Substitutions in a nanobody designed against the UPF0235 protein DRI91_05080

The target was the UPF0235 protein DRI91_05080 from an Aquificota bacterium. Its site consisted mainly of two helical segments and the neighboring loops, and the binder was a nanobody (VHH) of 113 residues.

Target sequence: MVSWYREGNRGTIIKVKVIPRSSKPGVQGVEGEYLKVRLKSPPVEGKANRELVEVLAKVLGVSKGQVEIIRGVKGRVKEVMLSGVRPEELEDLA

Starting nanobody sequence: EVQLVESGGGVVQPGGSLRLSCVASRIGYELKVMAWYRQTPGNQRDWLATITSYGGTNYADSVKGRFTVSRDNAKNTVYLQMNSLRPEDTALYYCRDELKDYWGQGTLVTVSS

In silico complex, binder last:
């Protein structure tokens, strides 16, 4: 099974692909092994990473402190730790 | 396309409370990631709160501690409980399906002496 998420030691890890410079930021949906997320910002700036955290926290109903980029800080493809989020809670986004 | 319908707006004095409700017009429409926004004339809509199918919630700092979003799955309804209301809370309040980008018509809340 190719999945866009996996269980981690303190929550769920999701694979995200950022679509930069979008006029309509938000979660686009799952394509292949990635959750695609549209951002206004370019993908390699601190603003883009902060925007990603904010978008994910909003749509998952969690605090920003529960959302941590753990891999791919400077790329469009990222792994994000979601502390306290169970895999079934991701079904809303798929 | 689905229509979201807000209700529960009205006139209340400062310090008062109101509870807003949001339902979908289509029977059986699943309310997944739902949010509340508000808008004053000449401004963009400001996000207030989100609730997920699984009960996760998040709030804008401006309403944290005063507003509570909740849902009742038996009634397929999302609520916004607004406490300790202030004149600056006066606005048109909308619910939104965050993933499908559906909006309601809005319900007016006026907080005044």
């Amino acid at each position: 099974m190719v999945s866009w998420y996996r269980e981690g030691n303190r929550g769920t890890i999701i694979k995200v692909k950022v679509i930069p410079r979008s006029s309509k930021p938000g979660v686009q949906g799952v394509e292949g092994e990635y959750l695609k997320v549209r951002l206004k910002s370019p993908p390699v700036e601190g603003k883009a990473n902060r925007e990603l955290v904010e978008v994910l926290a909003k749509v998952l109903g969690v605090s920003k402190g529960q959302v941590e980029i753990i891999r791919g800080v400077k790329g469009r493809v990222k792994e994000v730790m979601l502390s306290g989020v169970r895999p079934e809670e991701l079904e809303d986004l798929a | 396309e689905v229509q979201l319908v807000e209700s529960g707006g009205g006139v209340v004095q400062p310090g008062g409370s109101l509870r807003l409700s949001c339902v979908a017009s289509r029977i059986g429409y699943e309310l997944k990631v739902m949010a509340w926004y508000r808008q004053t004339p000449g401004n963009q809509r400001d996000w207030l709160a989100t609730i997920t199918s699984y009960g996760g919630t998040n709030y804008a700092d401006s309403v944290k501690g005063r507003f509570t979003v909740s849902r009742d799955n038996a009634k397929n309804t999302v609520y916004l409980q607004m406490n300790s209301l202030r004149p600056e809370d006066t606005a048109l309040y909308y619910c939104r399906d965050e993933l499908k980008d559906y909006w309601g018509q809005g319900t007016l809340v006026t907080v005044s002496s």

Residues were numbered sequentially along each chain, not by an antibody scheme. All structures and changes in binding were computed, and none was measured in the laboratory. Each mutant was made from, and compared with, the best design so far, termed the parent.

In the starting model, the nanobody's CDR2 loop lay against target residues Leu60 to Val62 and the acidic Glu88, Glu89 and Asp92. CDR1 touched the target at Val59 and Asp92, CDR3 at Leu93 and Lys24, and the framework at Lys58.

The first mutant combined K32R in CDR1 with S53G in CDR2. Binder Lys32 had rested against target Asp92, to which Ser53 had hydrogen-bonded through both backbone and side chain. For this variant, the predicted strength of binding shrank sharply. No reliable pose emerged, so the loss of the serine hydroxyl remained only a possible cause.

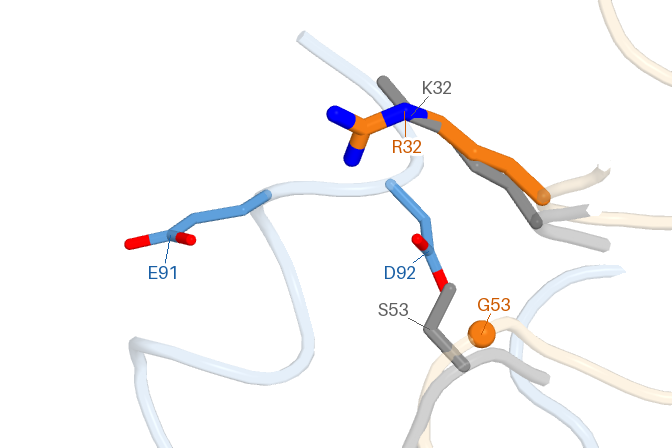
K32R and S53G near target Glu91 and Asp92, with old side chains in gray, new ones in orange and target residues in blue. Each close-up shows one of several predicted models, with close polar atoms joined by dashes; only those that persist from model to model count as bonds in the text.

T50S and Y54V were made together in CDR2. Binder Thr50 had only grazed target Lys58, whereas Tyr54 had lain against target Glu88 and Glu89 and hydrogen-bonded to the Glu88 backbone. The computed outcome for binding was a steep decline. The mutant could not be placed with confidence. Valine may have been too short to cover the glutamates, although its effect was not separated from that of T50S.

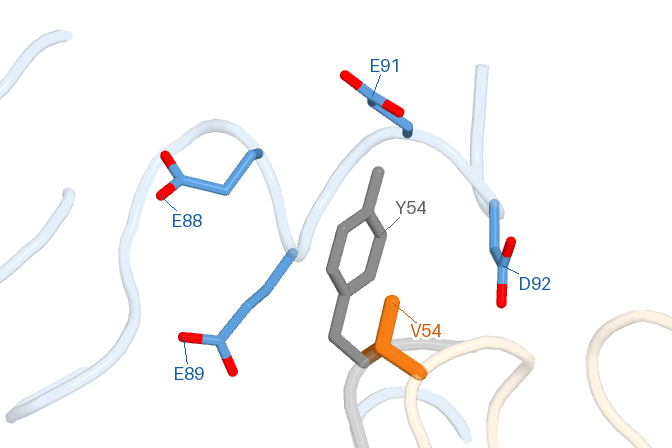
Y54V beside target Glu88, Glu89, Glu91 and Asp92.

Y54H and N58T replaced the same tyrosine and binder Asn58, which had contacted target Gly61 and hydrogen-bonded to the backbone of target Val62. With this pair, the nanobody was predicted to grip the target far less well. His54 barely reached the acidic helix, Thr58 touched Gly61 and Val62 without the hydrogen bond, and binder Thr57 lost its backbone bond to Gly61. Loosening at both places probably contributed.

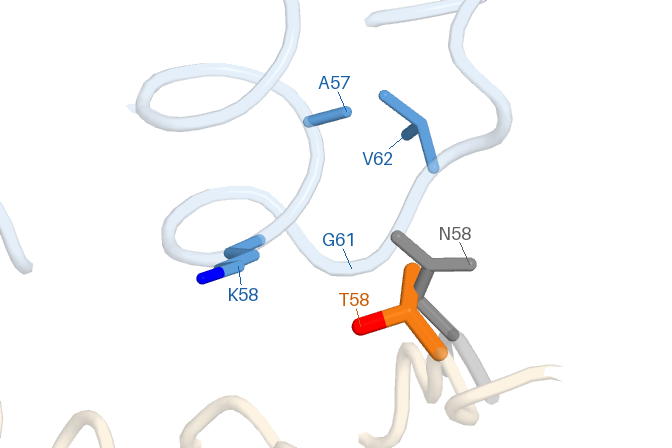
N58T with target Ala57, Lys58, Gly61 and Val62.

S53D and Y54V altered the binder's serine at target Asp92 and its tyrosine at target Glu88 and Glu89. Against the parent, this mutant lost heavily on predicted binding. Its pose was uncertain, but an aspartate might be repelled by this acidic surface, and valine would offer less area for packing than a ring.

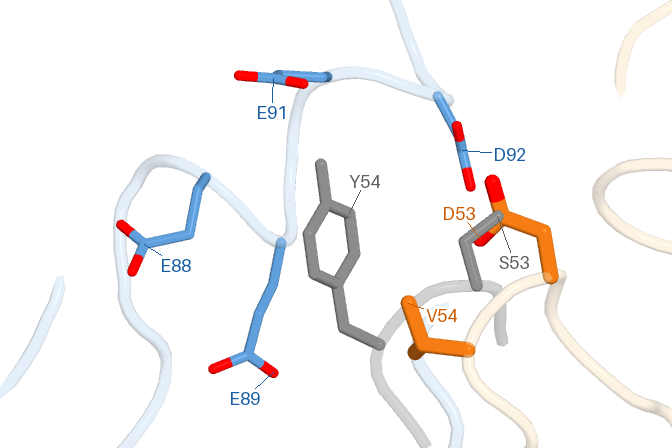
S53D and Y54V near target Glu88, Glu89, Glu91 and Asp92.

S53R alone exchanged the serine that had hydrogen-bonded to target Asp92. The substitution strengthened the modelled interaction, and the mutant became the parent. Arg53 formed a salt bridge with Asp92 in place of the hydrogen bonds, suggesting that a long, positive side chain suited this carboxylate. Elsewhere, binder Asn58 gained a hydrogen bond to the backbone of target Ala57, while binder Val33 lost contact with Asp92.

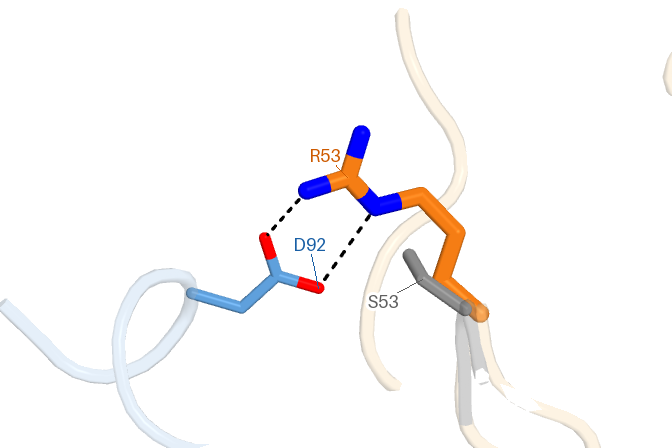
S53R next to target Asp92.

Y54R was then paired with G56Q. Binder Tyr54 had covered target Glu88 and Glu89, and Gly56 had lightly brushed target Leu60 and Gly61. The calculations indicated that the pair disfavored complex formation. Arg54 still lay against the glutamates but brought its charge near target Arg86, a plausible source of repulsion, and Gln56 made only marginal contact. Binder Asn58 lost its bond to target Ala57. A new hydrogen bond from binder Thr52 to target Glu89 and a salt bridge from binder Arg53 to target Glu91 evidently did not compensate.

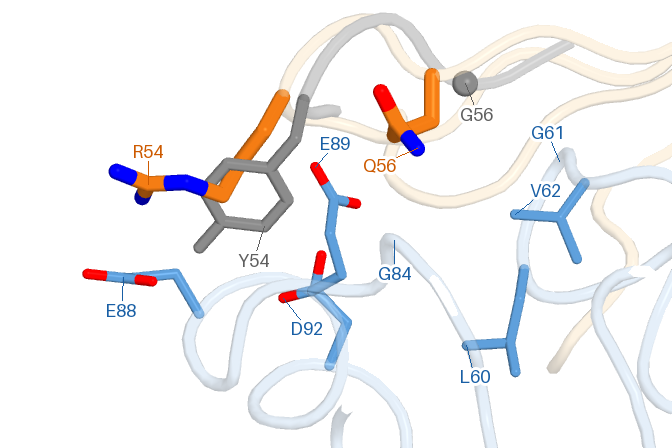
Y54R and G56Q among target Leu60, Gly61, Glu88 and Glu89.

T57S changed a CDR2 residue whose backbone had hydrogen-bonded to that of target Gly61. For this variant, predicted binding persisted at about the same strength, and the parent was retained. Ser57 kept the backbone bond, which presumably did not depend on the threonine methyl group. The bond from binder Asn58 to target Ala57 disappeared at no apparent cost.

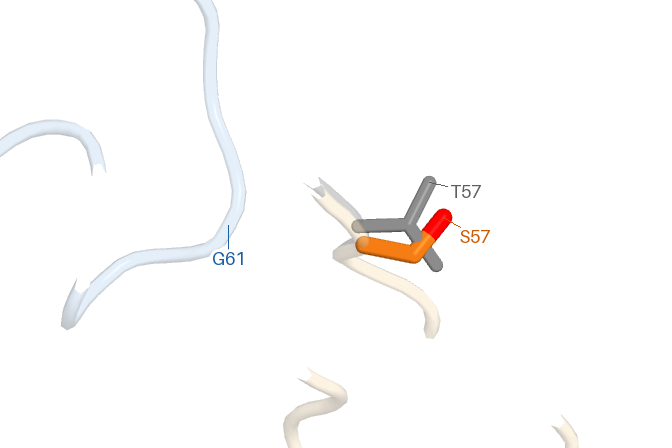
T57S beside target Gly61.

K32R and Y54K replaced the binder's lysine on target Asp92 and its tyrosine on target Glu88 and Glu89. The result was a large decline in computed binding. No dependable pose was available to explain it, but positive charge alone appeared insufficient for engaging the acidic helix.

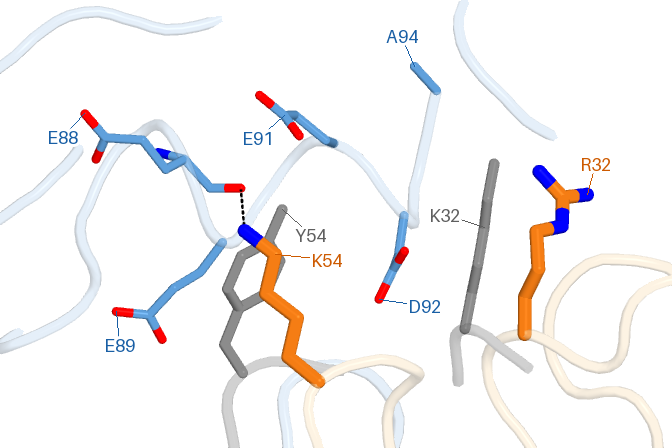
K32R and Y54K with target Glu88, Glu89, Glu91, Asp92 and Ala94.

L99E changed a CDR3 leucine that in the parent sat against target Asp92 and Leu93. With this substitution, the nanobody was expected to hold the target much more weakly. The model did not settle on a confident arrangement. Glutamate probably sacrificed nonpolar contact with Leu93 while placing a negative charge near Asp92.

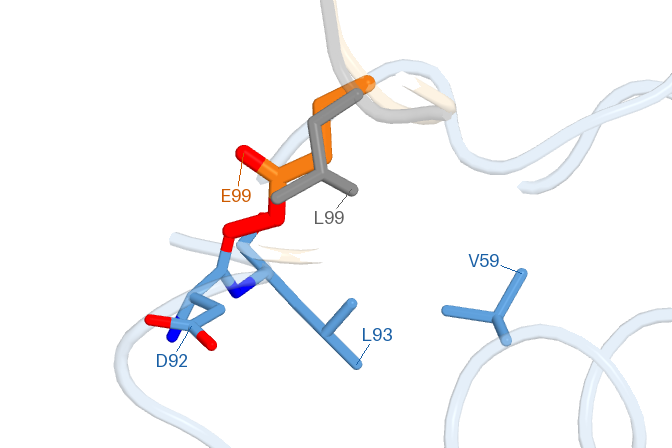
L99E near target Val59, Asp92 and Leu93.

T52L was combined with Y54H. Binder Thr52 had contacted target Leu60, and Tyr54 the target's Glu88 and Glu89. Relative to the parent, the pair lost by a wide margin on predicted binding. New contacts could not be assigned. The larger leucine may have crowded Leu60, or histidine may have been a poor stand-in for the tyrosine ring.

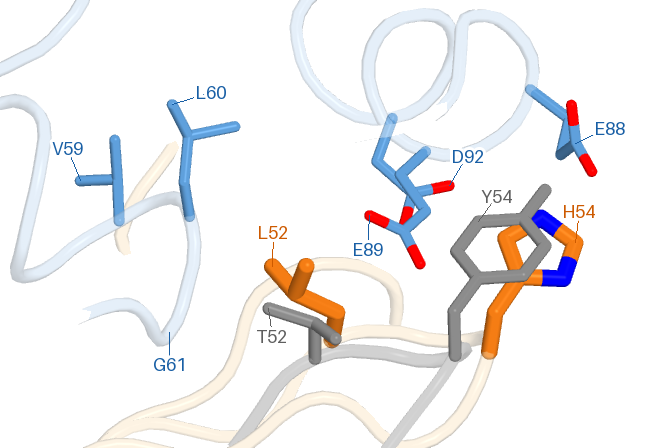
T52L and Y54H with target Val59, Leu60, Glu88 and Glu89.

N58K replaced the binder asparagine that had touched target Gly61 and hydrogen-bonded to the backbones of target Ala57 and Val62. It weakened the modelled interaction. The new lysine leaned on the target's Ala57 and Lys58 but made neither hydrogen bond, suggesting that a short amide was better matched to this exposed backbone.

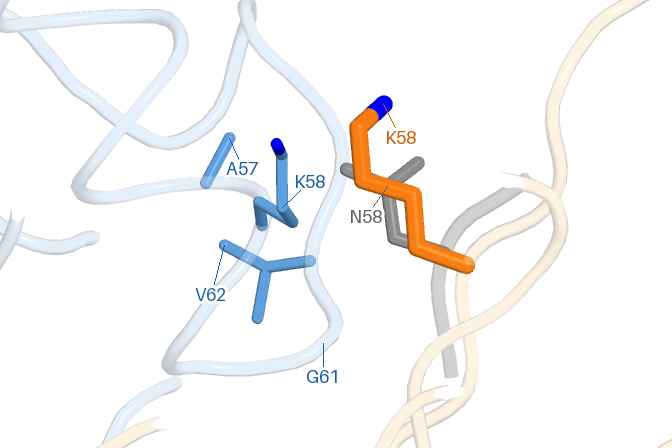
Binder N58K beside target Ala57, Lys58, Gly61 and Val62.

N58F put an aromatic ring in place of the same backbone-binding asparagine. The calculations indicated that it strongly disfavored complex formation, and they gave no trustworthy pose. The phenylalanine side chain could not supply the amide's hydrogen bonds, which threonine and lysine had also failed to make, and its bulk may have added to the penalty.

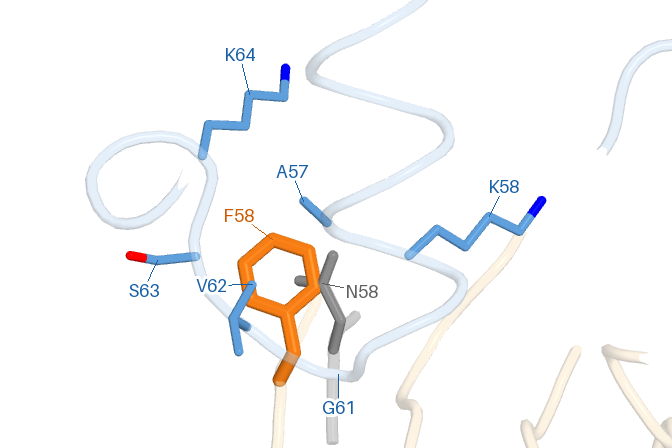
N58F near target Ala57, Lys58 and Gly61 to Lys64.

E98L and L99I were introduced together in CDR3. Binder Glu98 had made no consistent target contact, and Leu99 had rested on target Asp92 and Leu93. For this variant, the predicted strength of binding grew, and both substitutions joined S53R in the parent. Leu98 reached target Val59, while Ile99 lay against target Val27 and Leu93. Better coverage of these nonpolar residues was the likely reason, though neither substitution was tested alone.

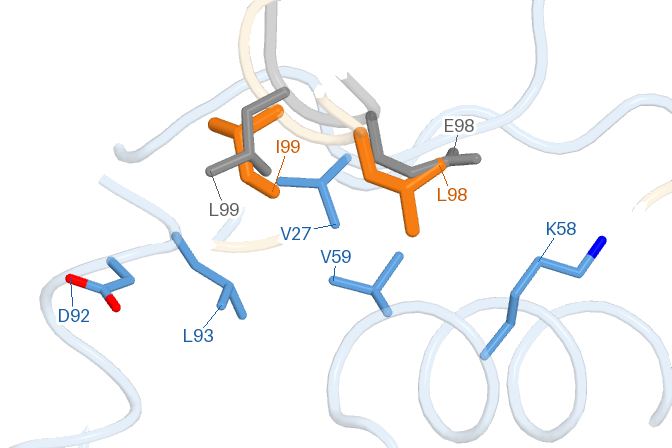
E98L and L99I among target Val27, Lys58, Val59, Asp92 and Leu93.

The next mutant carried E30I, Y54F and G56R. In the parent, binder Glu30 had no stable target contact, Tyr54 lay on target Glu88 and Glu89 without its earlier hydrogen bond, and Gly56 skimmed target Leu60 and Gly61. The computed outcome was an improvement in binding, and all three were carried forward. Ile30 still made no stable contact, and Phe54 preserved the ring's packing. Arg56 extended over target Gly61, Val62 and Glu89, forming a salt bridge with Glu89 and a hydrogen bond to the backbone of target Gly84. These contacts may have outweighed its proximity to target Arg86 and the loss of the backbone bond from binder Thr57, but the gain could not be assigned to one substitution.

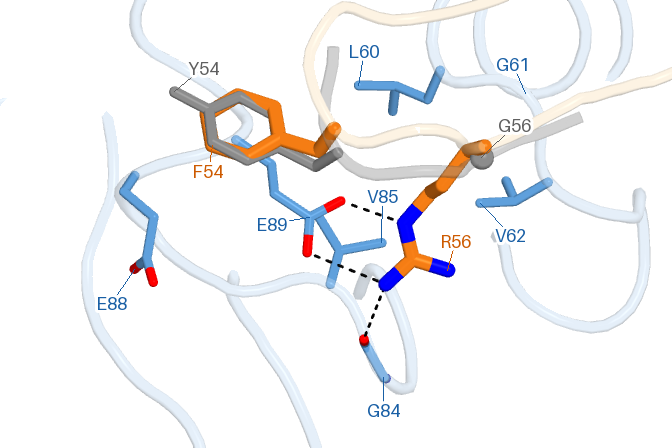
Y54F and G56R with target Gly61, Val62, Gly84, Glu88 and Glu89.

R53Y, F54P and R56G together replaced the binder's arginine at target Asp92, its ring on target Glu88 and Glu89, and its arginine spanning target Gly61 and Glu89. With these changes, the nanobody was predicted to grip the target far more weakly. No convincing pose was found. Removing the salt-bridging side chains probably contributed, and proline may also have distorted CDR2.

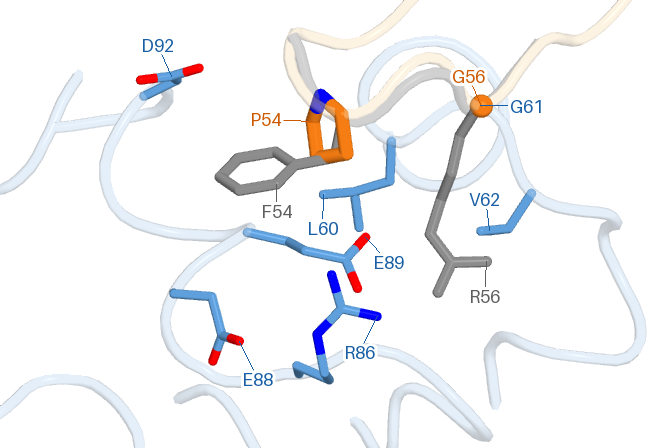
F54P and R56G, laid onto the parent's pose, near target Gly61, Val62, Arg86, Glu88 and Glu89.

T50R was paired with F54H. Binder Thr50 by now contacted target Lys58 and hydrogen-bonded to its backbone, while Phe54 covered target Glu88 and Glu89. Against the parent, the mutant fell far behind in predicted binding. Both new residues kept those contacts, and His54 added a hydrogen bond to target Glu91. However, binder Arg53 traded its salt bridge with target Asp92 for a backbone hydrogen bond, and binder Trp47 and Arg56 lost packing against target Lys58 and Glu89, respectively. These indirect losses may have caused the decline, even though binder Val33 regained contact with Asp92.

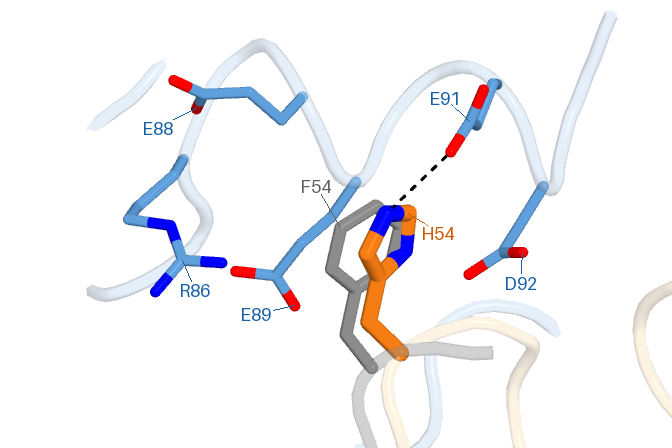
F54H beside target Arg86, Glu88, Glu89, Glu91 and Asp92.

T52F, R53H and R56Y replaced the binder's threonine on target Leu60 and the arginines paired with target Asp92 and Glu89. According to the calculations, the combination greatly disfavored complex formation. Its contacts could not be resolved, but the loss of complementary charge and crowding at Leu60 were both plausible causes.

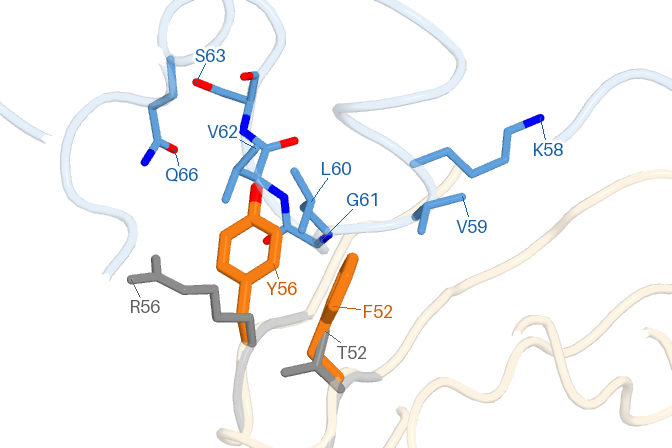
T52F and R56Y, laid onto the parent's pose, near target Lys58 to Ser63 and Gln66.

The best design overall carried E30I, S53R, Y54F, G56R, E98L and L99I. It was predicted to bind far better than the starting nanobody, and its interface was modelled with confidence.

Final nanobody sequence: EVQLVESGGGVVQPGGSLRLSCVASRIGYILKVMAWYRQTPGNQRDWLATITRFGRTNYADSVKGRFTVSRDNAKNTVYLQMNSLRPEDTALYYCRDLIKDYWGQGTLVTVSS

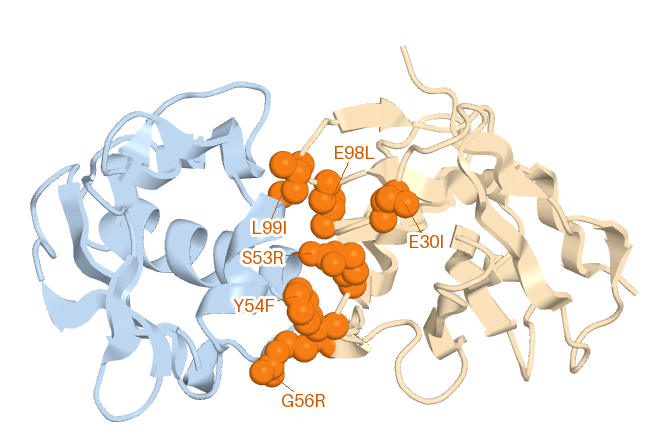
The final complex, with the target in pale blue, the binder in pale orange and side chains that differ from the start as orange spheres.

Taken together, the predictions favored a binder that met the target's acidic helix with well-placed arginines: one at position 53 for target Asp92, the only gain traced to a single substitution, and probably one at position 56 for target Glu89. Between them, they favored phenylalanine or tyrosine at position 54, lying on target Glu88 and Glu89. Asparagine was preferred at binder position 58, where it bonded to the target backbone, and aliphatic side chains at 98 and 99 suited target Val27, Val59 and Leu93. Supporting contacts came from binder Lys32 and Val33 on target Asp92 and Val59, Trp47 and Thr50 on target Lys58, Thr52 on target Leu60, and the salt bridge from Asp101 to target Lys24. Binder position 57 accepted either threonine or serine.

The predictions argued most directly against glutamate at binder position 99 and lysine or phenylalanine at 58. On the weaker evidence of combined substitutions, they also favored keeping Lys32 and Thr50, and avoiding bulky side chains at 52, glycine, aspartate, histidine or tyrosine at 53, and valine, proline, histidine, lysine or arginine at 54.